# Shaping a nanobody against a bacterial peptidase C-terminal domain

An isoleucine on a target helix marks this site, with both the framework and the CDR3 loop of the starting nanobody resting against it. The target is a peptidase C-terminal archaeal/bacterial domain-containing protein from Pseudomonadota, possibly just one domain of it.

Target sequence: MIKSLTVSMAMLALVAPALAQDGIRIVAVQFARGASSAAMKGSIKGDEAVDYTVRVRAGQTLTVRLTTGNRSGYFNVTAPGADVAIFNGSISGKRFSVTIPSTGTYVVRVYLMRNAARRNDTANYTLNVAIL

Starting nanobody: EVQLVESGGGLVQPGGSLRLSCAASDYIFSKSNMGWYRQAPGKGREFVAAILSSGTGFYADSVKGRFTISRDNSKNTVYLQMNSLRAEDTAVYYCAANRNAYHGSVYWGQGTQVTVSS

Predicted structure:
């Protein structure tokens, strides 16, 4: 039985065929067998952004942490059905931990602050997502 | 142009309660997820709570069970009921309106001081 390696989807996942409307890359967060967290490395430059989608059930705690050497790299969290983020990392730093009240797909967007984006900065990062 | 006005801060003893209010313009209120952030001296701002237009509330783990966010759409006002206050809750509390899923256009109030002290 070959269960070993859909791993290629977890860390370097290709954009789904229903492409991002704004040219933003979409990555589905996948956890290794038995794991409740995933670490995803990536790189963004300028106006680039990556959307990490994660399915969370009500009552679970969603934890998101961004580690990057570029202090202008942040993430937002958007609840299912909302067009606007519930958490803006540019305000409150690089860590989010919330017990989720509504089951659905949450979107974690990694991006550069506008000034750094205009300077065409690069952020290399690790995004940690955990569902507990 | 941004019209977010906080009120309700003050000095309270540990274990006490306060209710913060944030009045917003109709334009801001109707198109934003509203929320509360706080900043203690020498620290960055941290997320406290957010509320969707549907009324669904999200809370930082540090305040869950003690704080309740709510909204009154007829008054374009968001509230933060803070119970069981602790010394570590001492901070300036800012109302915020998050209007953008991208590069974070966030509107801020001037903040209201909450001090929890004996």
């Amino acid at each position: 039985m070959i269960k070993s390696l859909t791993v290629s989807m977890a860390m370097l996942a290709l954009v789904a065929p229903a492409l991002a409307q704004d040219g933003i890359r979409i990555v589905a967060v996948q956890f290794a067998r038995g794991a409740s967290s995933a670490a995803m490395k990536g790189s963004i430059k300028g106006d680039e952004a990556v959307d990490y989608t994660v399915r969370v059930r009500a009552g679970q705690t969603l934890t998101v942490r961004l580690t990057t050497g570029n202090r202008s790299g942040y993430f937002n969290v958007t609840a299912p059905g909302a067009d606007v983020a519930i958490f803006n990392g540019s305000i409150s730093g690089k860590r989010f931990s919330v017990t989720i009240p509504s089951t659905g797909t949450y979107v974690v967007r990694v991006y550069l602050m506008r000034n750094a984006a205009r300077r065409n900065d690069t952020a290399n990062y690790t995004l940690n997502v955990a569902i507990l | 142009e941004v019209q977010l006005v906080e009120s309700g801060g003050g000095l309270v003893q540990p274990g006490g309660s306060l209710r913060l209010s944030c009045a917003a313009s109709d334009y801001i209120f109707s198109k934003s997820n509203m929320g509360w952030y706080r900043q203690a001296p020498g620290k960055g701002r941290e997320f406290v709570a957010a509320i969707l237009s549907s009324g669904t509330g999200f809370y930082a783990d540090s305040v869950k069970g003690r704080f309740t966010i709510s909204r009154d759409n007829s008054k374009n006002t968001v509230y933060l009921q803070m119970n069981s206050l602790r010394a570590e809750d001492t901070a300036v509390y800012y109302c915020a309106a998050n209007r953008n899923a991208y590069h974070g256009s966030v509107y801020w109030g001037q903040g209201t001081q909450v001090t929890v002290s004996s």

All structures and outcomes here are computed from models of the interface, not measured. Numbering runs sequentially along each chain, without an antibody scheme. Residues belong to the nanobody unless marked as the target's. Each variant is built on and compared with the reference, the best design so far.

## CDR3 and the target's strands

What does Y59A+N98Q+V106L do? Y59 in CDR2 grazes target S97, V98 and T99. In CDR3, N98 touches target V84 and hydrogen-bonds to the target's A85 backbone, while V106 meets target N88 and I91.

Prediction: The variant underperforms in silico, so the starting design remains the reference. The model cannot place it reliably, and no single swap can be blamed.

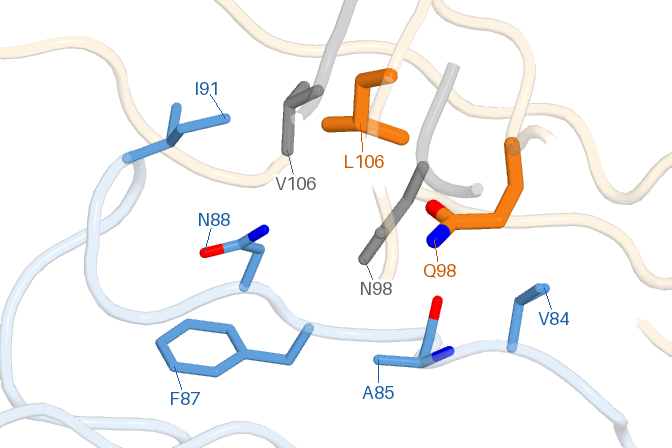
N98Q+V106L near target V84, A85, N88 and I91, with old side chains gray, new ones orange and target residues blue. In every panel, a dashed line is a polar contact in that particular model; only those that persist from model to model count as bonds in the text.

How does Y102K fare, replacing a CDR3 tyrosine that lies against target R109?

Prediction: The swap is computed to be favorable and enters the reference. K102 rests on target I24 instead, and N98 loses its packing against target V84. Lysine's flexible hydrocarbon stem may suit that isoleucine, though the contacts do not clearly explain the gain.

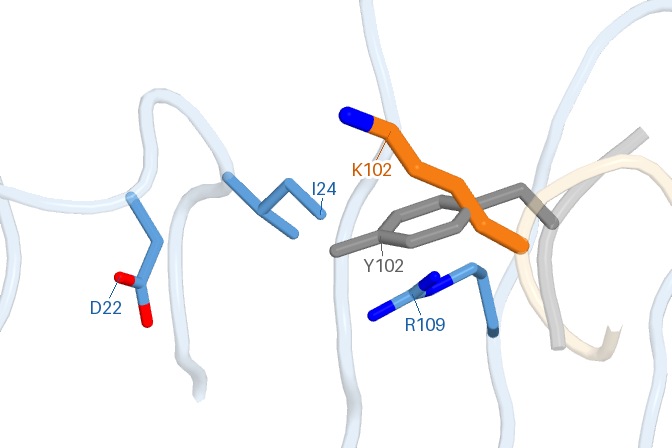
Y102K with target D22, I24 and R109.

## The CDR2 hydrophobic patch and neighboring loops

What follows from F58W+A101R+G104A? F58 in CDR2 sits among target A79, I86, V98, I100, P101 and Y106. In CDR3, the backbones of A101 and G104 hydrogen-bond to target N76 and N88, respectively.

Prediction: This combination underperforms badly in silico and is dropped. No dependable complex emerges. Each swap adds bulk, so crowding is a possible cause.

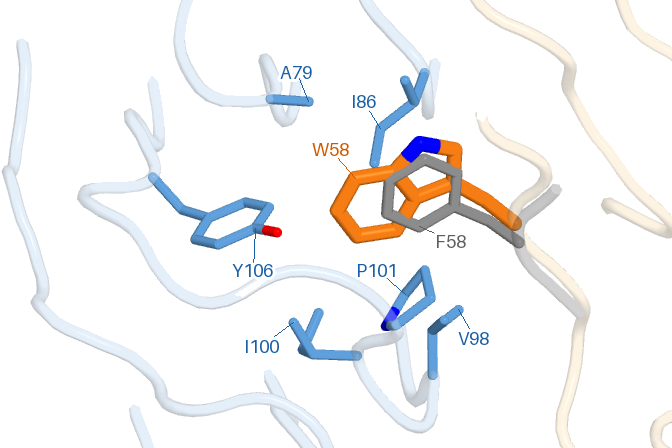
F58W among target I86, V98, P101 and Y106.

What about G57L+F58Y+N98S? G57 in CDR2 brushes target P101, F58 occupies the hydrophobic patch, and N98 bonds to the target's A85 backbone.

Prediction: The set is computed to be unfavorable, and the reference stands. Its placement is uncertain. Tyrosine's hydroxyl could be costly to bury in a nonpolar patch, but the other swaps may matter as much.

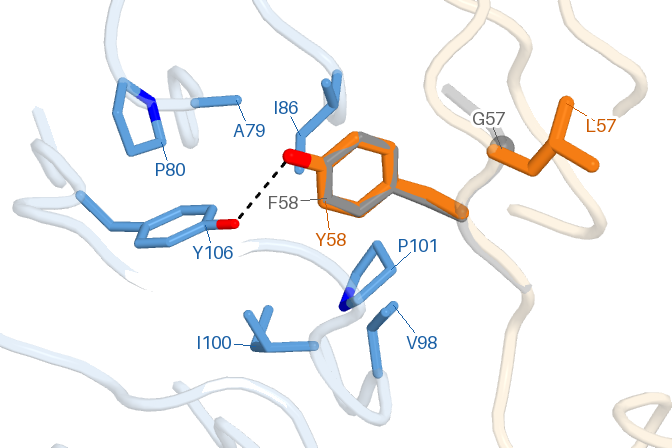
G57L+F58Y beside target A79, I86, P101 and Y106.

How does N33H+S105R+V106I compare? N33 in CDR1 lies against target V84 and hydrogen-bonds to the target backbone at V84 and A85. In CDR3, S105 skims target N88 and V106 touches target I91.

Prediction: In silico it underperforms by a wide margin and is discarded. There is no trustworthy geometry to inspect. Histidine may fail to reproduce asparagine's backbone bonds, although that swap is not tested alone.

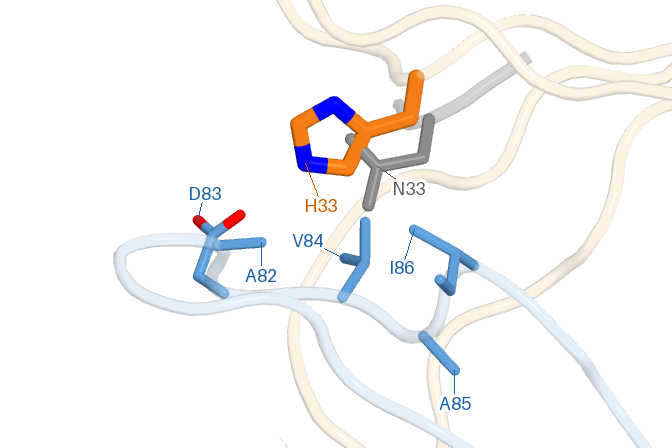
N33H near target D83, V84 and A85.

What happens with N33V+F58W, which replaces both that backbone-bonding asparagine and the phenylalanine in the hydrophobic patch?

Prediction: The pair is computed to be unfavorable and is not kept. How it would sit is unresolved. Valine's side chain cannot hydrogen-bond and tryptophan needs more room, so either could be responsible.

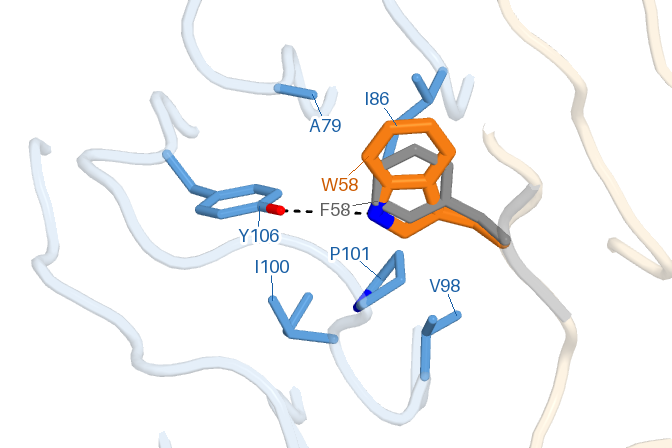
F58W with target A79, I86, I100 and Y106.

And F58L+G104A, changing the ring in that patch and the glycine whose backbone bonds to target N88?

Prediction: The variant underperforms severely in silico, leaving the reference unchanged. The model settles on no reliable arrangement. Leucine may fill the patch poorly, or alanine may restrict a loop shape that glycine allows.

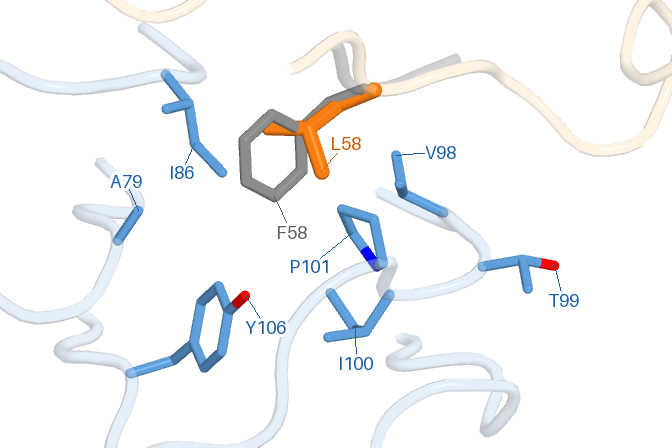
F58L among target I86, V98, P101 and Y106.

## CDR3 and the target's charged residues

What comes of N98I+N100K? N98 hydrogen-bonds to the target's A85 backbone, while N100 makes only glancing contact with target V84.

Prediction: This variant outperforms the reference in silico and replaces it. I98 nestles against target V84 and F87, and K100 forms a salt bridge with target D83. Nonpolar packing and charge pairing plausibly outweigh the lost hydrogen bonds, including those from Y37 and G104 to target N88. The swaps share the credit.

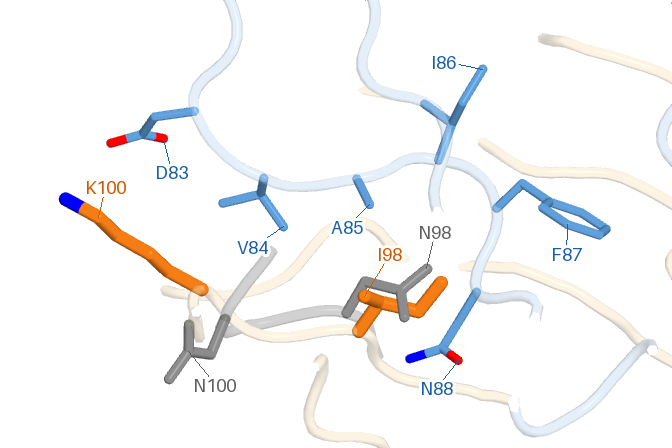
N98I+N100K beside target D83, V84 and F87.

What does S105D do, at a serine that now has no lasting contact with the target?

Prediction: It is computed to be strongly unfavorable and is set aside. D105 forms a salt bridge with target R114, and the F47 backbone gains a bond to target S92. However, H103 shifts from target Y111 to target R114, and K100 loses its bridge to target D83. In this loop context, the rearrangement may cost more than the new pair provides.

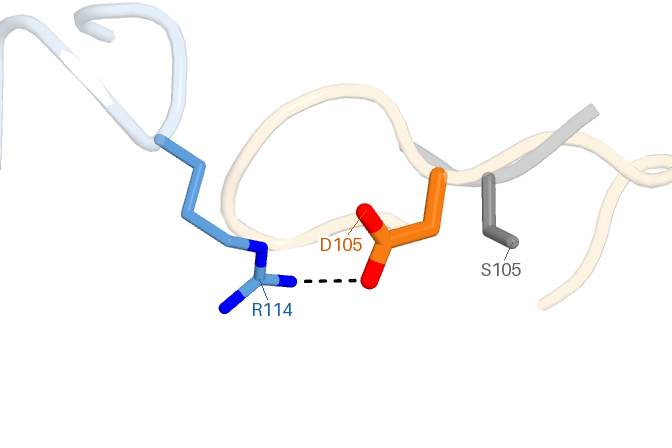
S105D with target R114.

How does A101S+H103R+S105D fare? H103 leans on target Y111, while neither A101 nor S105 touches the target consistently.

Prediction: Together the swaps are computed to be favorable, and all join the reference. R103 forms a salt bridge with target D47, lies against target Y111 and R114, and hydrogen-bonds to the target's L112 backbone. Its own backbone bonds to target N76 and N88. S101 only grazes target R109, while D105 pairs with target R114, perhaps easing repulsion between that arginine and R103.

In the framework, Y37 regains its bond to target N88, and the R45 and F47 backbones bond to target S92. The value of D105 apparently depends on its neighbors.

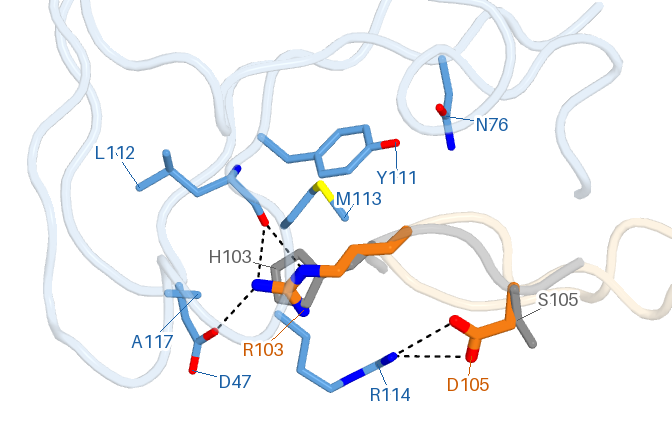
H103R+S105D among target D47, Y111, L112 and R114.

What is the effect of G57S+R103G? G57 brushes target P101, and R103 reaches target D47, Y111, L112 and R114.

Prediction: The pair underperforms heavily in silico and is dropped. S57 stays marginal, G103 barely reaches the target, and Y37 and R45 lose contacts, though F47 and D61 gain some. Removing the arginine side chain is the likelier cause.

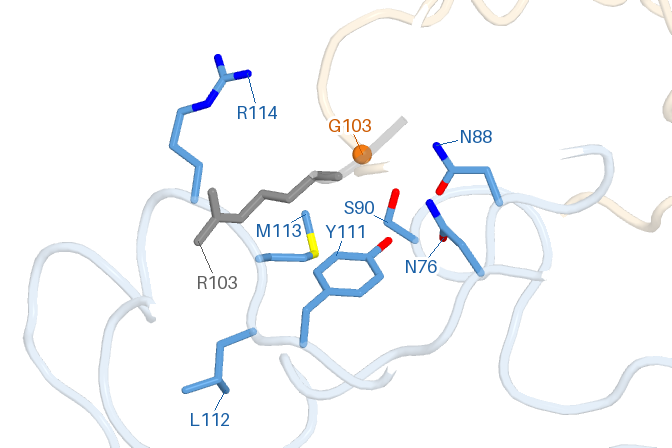
R103G near target N76, N88, Y111 and R114.

What about Y59F+R103M, where Y59 skims target S97, V98 and T99, and R103 holds the network around target D47?

Prediction: This variant is computed to be unfavorable, so the reference holds. F59 remains peripheral. M103 keeps the backbone bonds and lies against target Y111, M113 and R114, but loses the links to target D47 and L112. Packing alone seems not to replace those polar contacts, although Y59F may contribute.

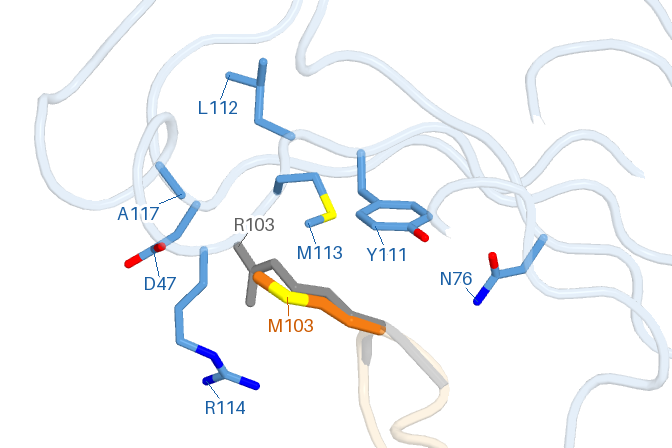
R103M with target D47, Y111, M113 and R114.

## Across CDR2 and CDR3

How does R99L compare, replacing a CDR3 arginine that just brushes target V84?

Prediction: The swap is computed to be roughly neutral and is not adopted. L99 is equally peripheral, which probably explains the indifference, and the R45 backbone loses its bond to target S92.

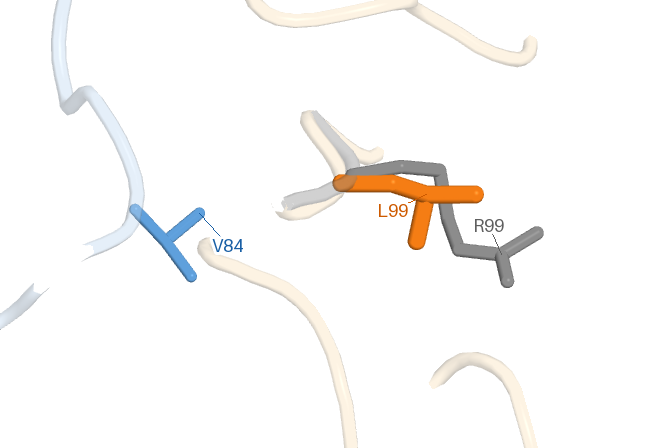
R99L beside target V84.

What does L52I+S53R do in CDR2? L52 rests on target A79, and S53 has no persistent partner.

Prediction: The pair outperforms in silico and becomes the reference. I52 only skims target A82 and I86, and R53 finds no regular partner. Backbone bonds from R45 to target S92 and from D61 to target S97 disappear. These contacts do not explain the gain.

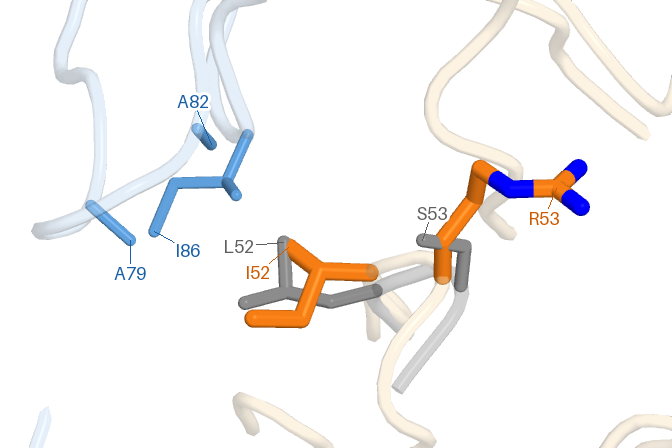
L52I+S53R near target A79, A82 and I86.

What follows from F58D+Y59F+R103E? F58 fills the hydrophobic patch, Y59 grazes target S97 and V98, and R103 pairs with target D47.

Prediction: The combination is computed to be highly unfavorable and is discarded. No reliable binding arrangement appears. A charge buried in the patch and a glutamate facing target D47 are both plausible penalties.

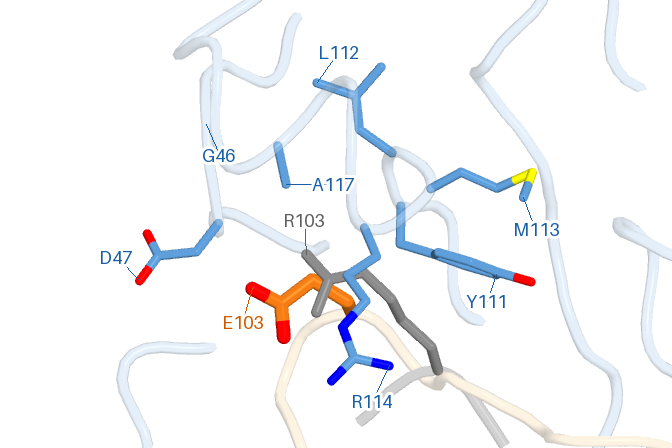
R103E with target D47, Y111 and R114.

## The whole interface

The best design carries L52I+S53R+N98I+N100K+A101S+Y102K+H103R+S105D. It far outperforms the start in silico, and its interface is modelled with confidence.

Final nanobody: EVQLVESGGGLVQPGGSLRLSCAASDYIFSKSNMGWYRQAPGKGREFVAAIIRSGTGFYADSVKGRFTISRDNSKNTVYLQMNSLRAEDTAVYYCAAIRKSKRGDVYWGQGTQVTVSS

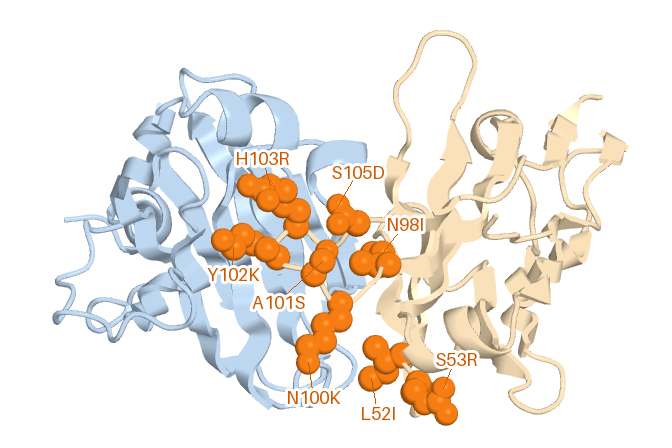
The final complex, with the target pale blue, the nanobody pale orange and side chains that differ from the start as orange spheres.

What does this target want from a binder?

The predictions favor nonpolar packing: F58 against target I86, V98, P101 and Y106, I98 against target V84 and F87, and framework aromatics Y37, F47 and W108 over target F87 and I91. A small polar side chain, N33, bonds to the target backbone. In CDR3, they favor K102 on target I24 and complementary charges: K100 for target D83, R103 for target D47, and D105 for target R114 when accompanied by S101 and R103.

They argue against adding D105 alone or giving up the arginine at position 103. Replacing N33, F58 or G104 also looks risky, though that evidence, like the evidence for R103, comes only from combined swaps.